The starting design is a 76-residue minibinder that lays its third helix against a helical, arginine-rich face of the target, a DUF2218 domain-containing protein from Actinomycetes. All structures and binding effects here are model predictions, and experiments might show something different.

Target sequence: MPTSITAVVTDAPERYAKQLLAHLGRKNTVEPVDGVPEGGRLLFAYGVGIVRPEAGRLVLEATAADDESLARVQDVLARHLERFGARRELTVHWSI

Starting binder sequence: NNMTEKEKREKEVKAKLKSILSEIAEAPSVDELKAIKEEFYKYADKNIDKGDEDLKDDVEYAAASAAMDREEELAQ

Computed backbone of the complex, before any changes:
């Protein structure tokens, strides 16, 4: 299954993880991530997004059945993080 | 006394948030949404004590979340 991962450098990774999971979790199922109490797995109709706060960075993972669906997961995670982090000029650059 | 002043400040901040959320819900464009958010963030920086990070996080989240919802409506 297509998968992509990125890390966004920030001094507030837990805050952005909380904001992403709270906002996107209103319309999507959120599952816990083993060993990451402030992280979450977002179940979209078109794929899965994983949000993992780590020391000094927020890790985002996208997984989907095909490249088009992968791009949708990437976009929804990036758009929302960039909106929450706009004051700090956070930008997301996915690794392929 | 300190609790009374803190309660007054929190009520003022929540009243401002309510006003901002109404402006966001009726904003006609993404440019207006950006302006409303920036106005509120400046207000929050000036009016919420540095030590009250929970209040600041809650109100900034509420404004940002509402703005994203309105932005999606405008993109129809």
């Amino acid at each position: 299954m297509p998968t992509s991962i990125t890390a966004v450098v920030t001094d507030a990774p837990e805050r952005y993880a909380k904001q992403l999971l709270a906002h996107l979790g209103r319309k999507n199922t959120v599952e816990p991530v083993d060993g990451v109490p402030e992280g979450g797995r977002l179940l979209f109709a078109y794929g899965v997004g994983i949000v993992r706060p780590e020391a000094g960075r927020l890790v985002l993972e996208a997984t989907a059945a095909d490249d088009e669906s992968l791009a949708r997961v990437q976009d929804v995670l990036a758009r929302h993080l960039e909106r929450f982090g706009a004051r700090r000029e956070l930008t997301v650059h996915w690794s392929i | 006394n300190n609790m009374t002043e803190k309660e007054k400040r929190e009520k003022e901040v929540k009243a401002k948030l309510k006003s901002i959320l109404s402006e966001i819900a009726e904003a006609p464009s993404v440019d207006e949404l950006k302006a409303i958010k920036e106005e509120f963030y400046k207000y929050a920086d000036k009016n919420i004590d540095k030590g009250d990070e929970d209040l600041k996080d809650d109100v900034e989240y509420a404004a940002a979340s509402a703005a994203m919802d309105r932005e999606e409506e405008l993109a129809q």

The binder's Tyr61, Ala64 and Met68 gather around target Phe84, and its Ser65 hydrogen-bonds to target His23. Around them, binder acids form salt bridges with target arginines: Asp57 with Arg15, Asp45 and Glu60 with Arg87, Asp69 with Arg26, and Glu71 with Arg83. Each variant is built on and compared with the reference, meaning the best design so far. All replacements are in the binder.

Q: What does Y41R+E60D+A64F+E72R do?

A: It is expected to reduce affinity, and the model cannot place the variant reliably. In the reference, Tyr41 and Glu60 engage target Arg87, Ala64 rests on target Phe84, and Glu72 grazes target His80. Added positive charge, a shorter acid or a bulky ring could each interfere, but their effects cannot be separated.

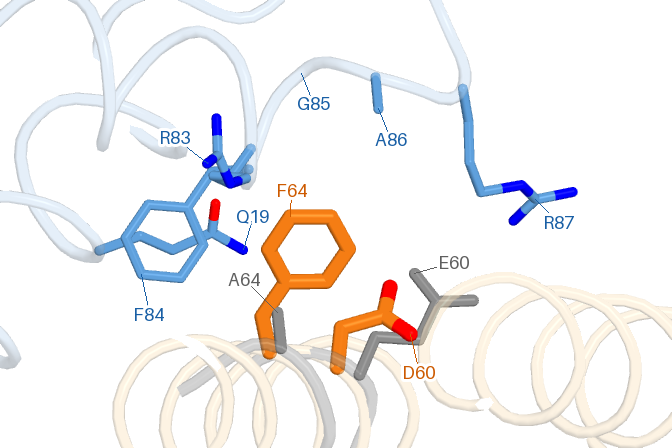
A64F and E60D overlaid on the reference pose near target Phe84 and Arg87, with old side chains gray, new ones orange and target residues blue. These views use one predicted model apiece and draw its polar contacts as dashes; only those that persist from model to model count as bonds in the text.

Q: How does K16Y+Y61M fare?

A: This variant is more likely to bind, by the model, and becomes the reference. Tyr61 lay against target Gln19, Ala22, His23 and Phe84, hydrogen-bonding to the His23 backbone. Met61 keeps Gln19 and Phe84 but turns to Arg15 and Tyr16. Target Arg15 trades binder Asp57 for Asp54 and Asp58, while binder Glu53 pairs with target Arg88. Flexible methionine may fit this patch better than a ring, although position 16, which makes no lasting target contact, could contribute too.

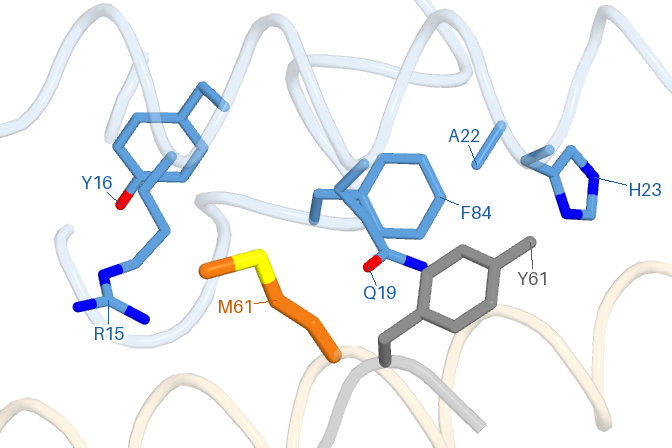
Y61M with target Arg15, Tyr16, Gln19, Ala22, His23 and Phe84.

Q: What happens with M68S?

A: Predicted affinity falls, and no dependable pose emerges. Met68 nestles among target His23, His80, Arg83 and Phe84. Small, polar serine probably leaves that pocket unfilled.

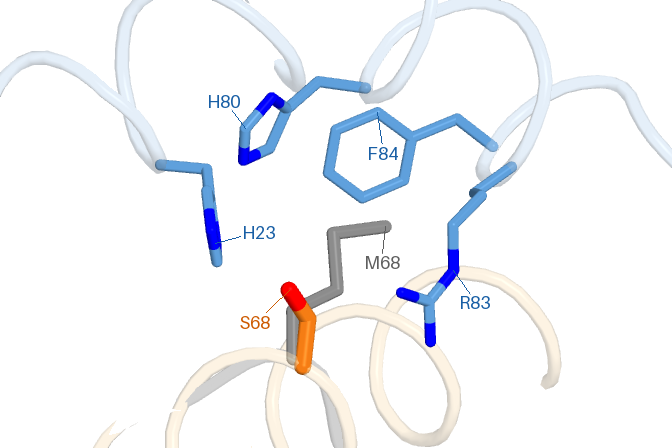
M68S overlaid on the reference pose beside target His23, His80, Arg83 and Phe84.

Q: And with M61D?

A: The variant is far less likely to bind, by the model, which finds no convincing placement. Met61 covers target Arg15, Tyr16, Gln19 and Phe84. Despite the nearby arginine, aspartate probably gives up too much nonpolar surface and puts a charge against aromatic rings.

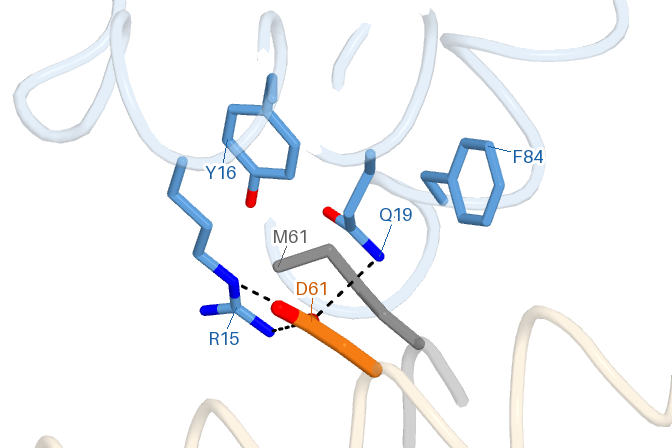
M61D with target Arg15, Tyr16, Gln19 and Phe84.

Q: What is the effect of M68L?

A: It is expected to enhance affinity and is carried forward. Leu68 touches the same target residues as methionine, His23, His80, Arg83 and Phe84, while binder Met61 loses its contact with target Arg15. The contacts alone do not explain the gain; leucine may fill the pocket with less flexibility to give up.

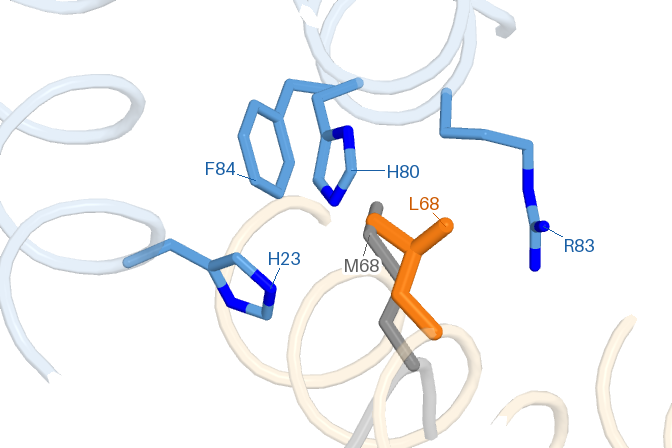
M68L among target His23, His80, Arg83 and Phe84.

Q: How does K56R compare?

A: Binding becomes more likely, by the model, so Arg56 is kept. Lys56 sat close to the like charge of target Arg87. Arginine does too, but also packs against it, perhaps because flat guanidinium groups can stack. Arg87 gains a salt bridge with binder Glu53 and loses binder Tyr41 and Asp45.

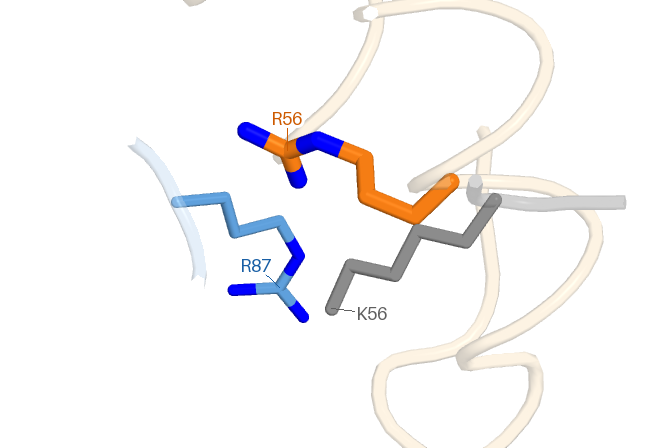
K56R beside target Arg87.

Q: What follows from A64W?

A: Expected affinity drops sharply, with no trustworthy pose. Ala64 sits directly against target Phe84, where tryptophan probably has no room and holds the helices apart.

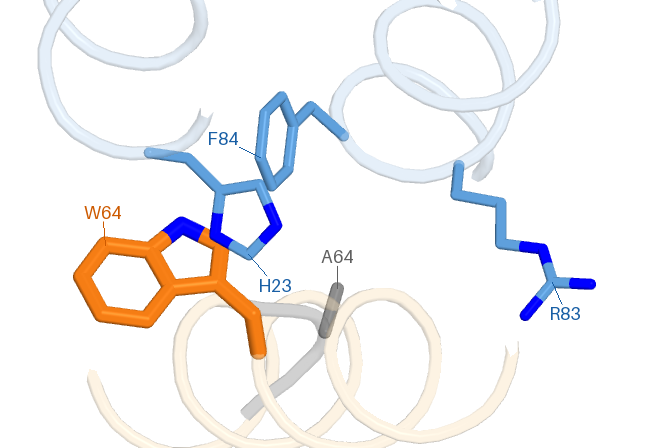
A64W with target His23, Arg83 and Phe84.

Q: What about E60D+A64M+L68F+D69R?

A: The combination is expected to reduce affinity greatly, and the model cannot settle on a complex. In the reference, Glu60 leans on target Arg87, Ala64 and Leu68 meet target Phe84, and Asp69 pairs with target Arg26. Crowding at the center and a positive charge facing Arg26 are plausible causes, though neither is isolated.

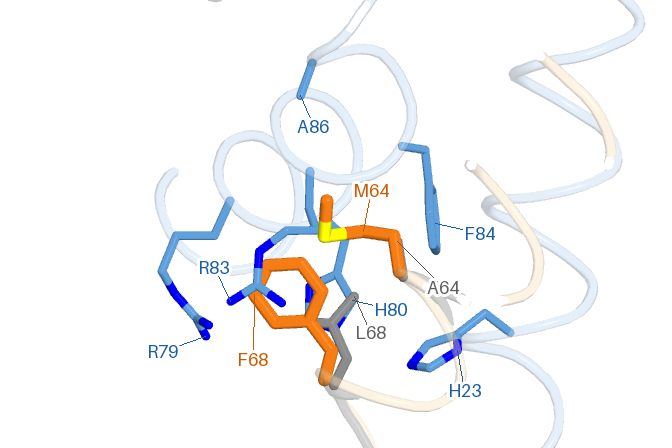
L68F and A64M overlaid on the reference pose near target His23, His80, Arg83 and Phe84.

Q: What does K50Q do?

A: It makes binding much less likely, by the model, and the binder adopts a different pose. Position 50 lies in a binder loop, and neither lysine nor glutamine consistently touches the target. The contacts do not explain this result.

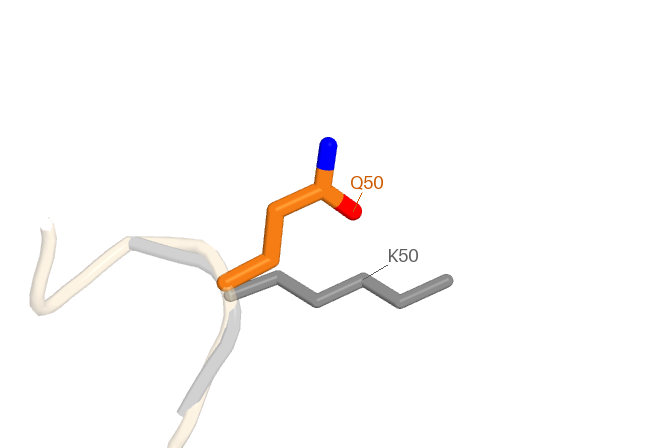
K50Q with the old binder overlaid on the new pose and no target residue close enough to draw.

Q: How does E53A+L68Y+E71I+E72K fare?

A: Predicted affinity is far lower, and no reliable pose is found. The replacements remove acids that paired with the target: Glu53 with Arg87 and Arg88, Glu71 with Arg83, and Glu72 with Lys27. They also put a ring in place of Leu68. Lost charge pairing and crowding may both matter.

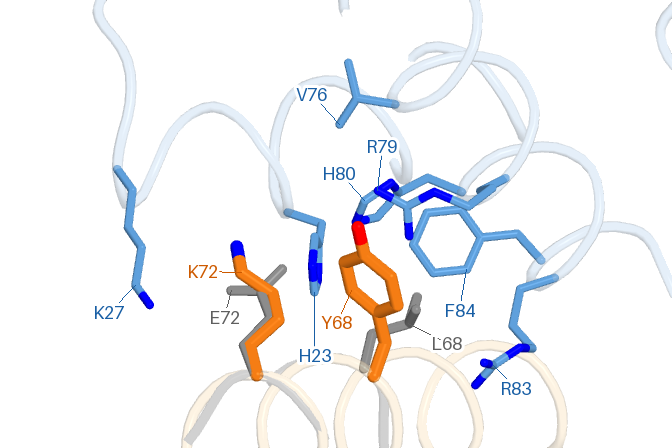
L68Y and E72K overlaid on the reference pose near target His23, Lys27, His80, Arg83 and Phe84.

Q: What happens with S65L?

A: A large loss of affinity is expected, and the pose changes. Ser65 hydrogen-bonds to target His23 and Arg26 and touches Phe84, whereas Leu65 rests on target Arg83 and Phe84. Leucine cannot make those side-chain hydrogen bonds, and its bulk may force the rearrangement.

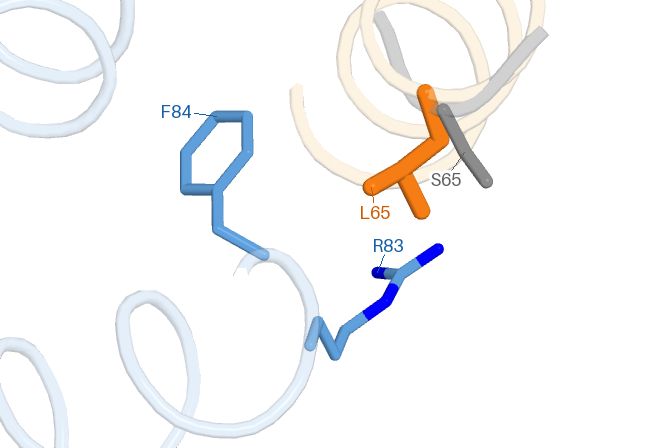
S65L near target Arg83 and Phe84, with the old binder overlaid on the new pose.

Q: And with E71Y?

A: By the model, this variant is much less likely to bind. Glu71 forms a salt bridge with target Arg83, which Tyr71 only brushes. A neutral ring apparently cannot stand in for glutamate here.

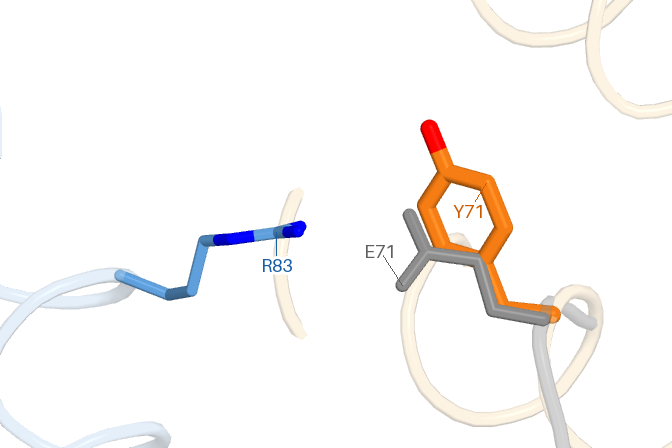
E71Y beside target Arg83.

Q: What is the effect of D57L?

A: It is expected to enhance affinity, giving a new reference. Asp57 had a salt bridge with target Arg88; Leu57 instead packs against target Arg15, Tyr16 and Arg88. The tyrosine ring and the arginines' hydrocarbon stems likely offer a nonpolar surface worth more than that charge pair. Target Arg87 regains binder Tyr41 and Asp45, losing its bridge to Glu53 and its packing with Arg56.

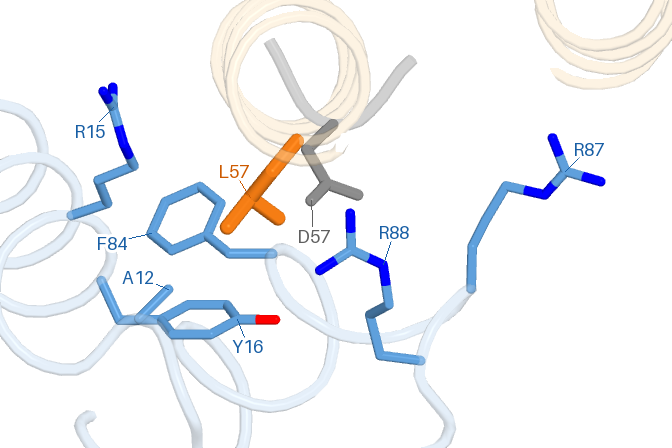
D57L with target Ala12, Arg15, Tyr16, Phe84, Arg87 and Arg88.

Q: How does V30T+E53H+V59A+A63V compare?

A: The model makes this variant more likely to bind, and all four replacements are kept. Glu53 had a salt bridge and a backbone hydrogen bond with target Arg88, which His53 merely grazes. Positions 30, 59 and 63 have no persistent target contact before or after. Binder Asp45 and Glu60 lose their bridges to target Arg87, and binder Lys37 approaches the like-charged target Arg83. These contacts do not account for the gain, which might come from packing within the binder.

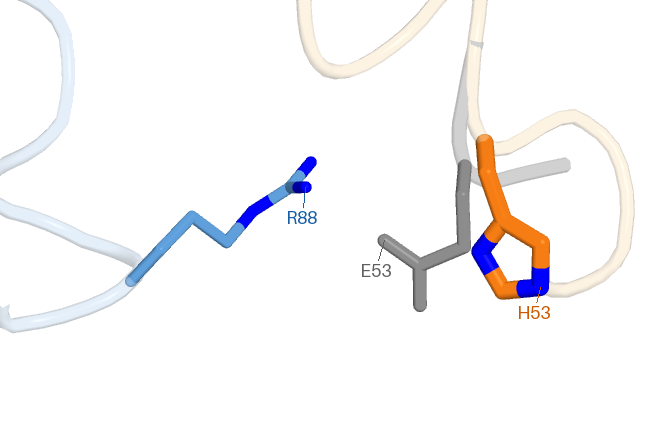
E53H beside target Arg88.

Q: What follows from E71D?

A: It is expected to reduce affinity substantially. Asp71 keeps the salt bridge with target Arg83, but binder Leu57 loses target Arg88 and binder Met61 loses target Phe84. The shorter acid may preserve its pairing only by shifting the helix, suggesting that reach matters as well as charge.

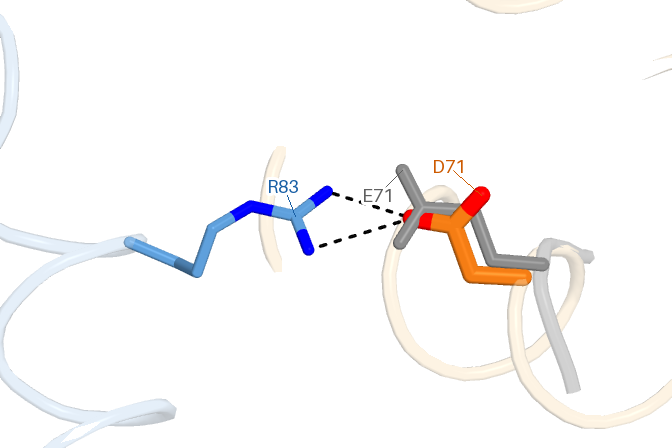
E71D beside target Arg83.

Q: What about D54E+A64F+S65P+L68Y?

A: Binding is far less likely, by the model, and the placement is uncertain. In the reference, Asp54 pairs with target Arg15, Ser65 hydrogen-bonds to target His23, and Ala64 and Leu68 touch target Phe84. The new rings may crowd the center and proline may distort the helix, but no single replacement can be blamed.

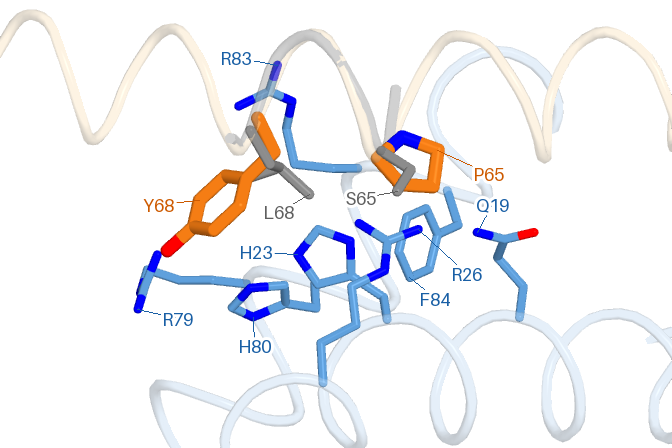
L68Y and S65P overlaid on the reference pose near target His23, Arg26, His80, Arg83 and Phe84.

Q: What does A64P do?

A: Predicted affinity falls steeply, leaving no credible pose. Proline is small but lacks the backbone NH that a helix needs, so it probably bends the helix just where Ala64 meets target Phe84.

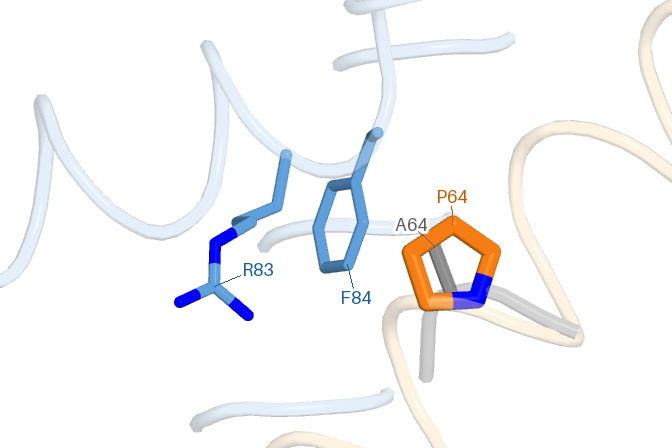
A64P with target Arg83 and Phe84.

Q: How does L68F fare?

A: It is expected to reduce affinity by a wide margin. Phe68 keeps target His80 and Arg83 but loses the contacts Leu68 made with His23 and Phe84, and binder Leu57 slips off target Arg88. The rigid ring seems unable to seat in a pocket that accepts methionine and leucine.

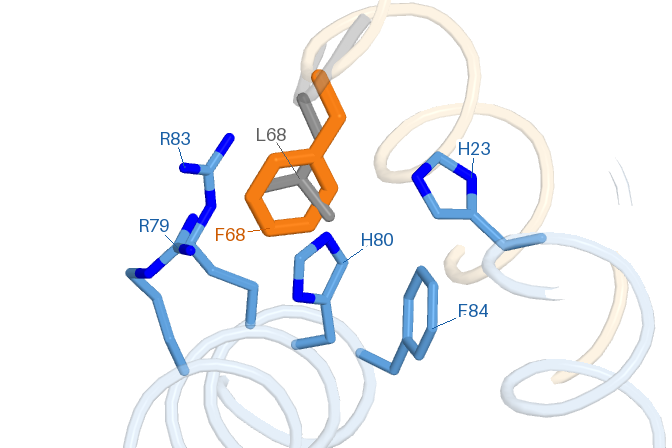
L68F with target His23, Arg79, His80, Arg83 and Phe84.

The best design overall carries K16Y+V30T+E53H+K56R+D57L+V59A+Y61M+A63V+M68L. It is far more likely to bind than the starting design, by the model, and its interface is predicted with confidence.

Final binder sequence: NNMTEKEKREKEVKAYLKSILSEIAEAPSTDELKAIKEEFYKYADKNIDKGDHDLRLDAEMAVASAALDREEELAQ

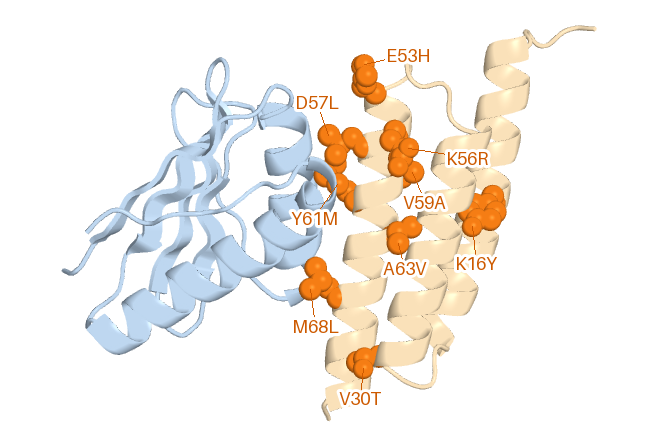
The whole final complex, with the target pale blue, the binder pale orange and side chains that differ from the start as orange spheres.

Against this target, the predictions favor an unbroken helix with an aliphatic stripe: binder Leu57 and Met61 over target Arg15 and Tyr16, and Leu68 among target His23, His80, Arg83 and Phe84. Between them, they favor small residues, with Ala64 against target Phe84 and Ser65 hydrogen-bonding to target His23.

At the rim, the favored design pairs binder Asp54 and Asp58 with target Arg15, Glu60 with Arg88, Asp69 with Arg26, Glu71 with Arg83, and Glu72 with Lys27. Of these, only Glu71 is tested alone, and both its charge and its length appear to matter. Not every arginine needs another acid, since the model prefers leucine to aspartate at binder position 57, and arginine to lysine at 56, beside target Arg87.

The predictions argue against aspartate at binder position 61, bulk or proline at 64, leucine at 65, serine or an aromatic ring at 68, and aspartate or tyrosine at 71. They also favor keeping the loop's Lys50 over glutamine, for reasons the contacts do not reveal.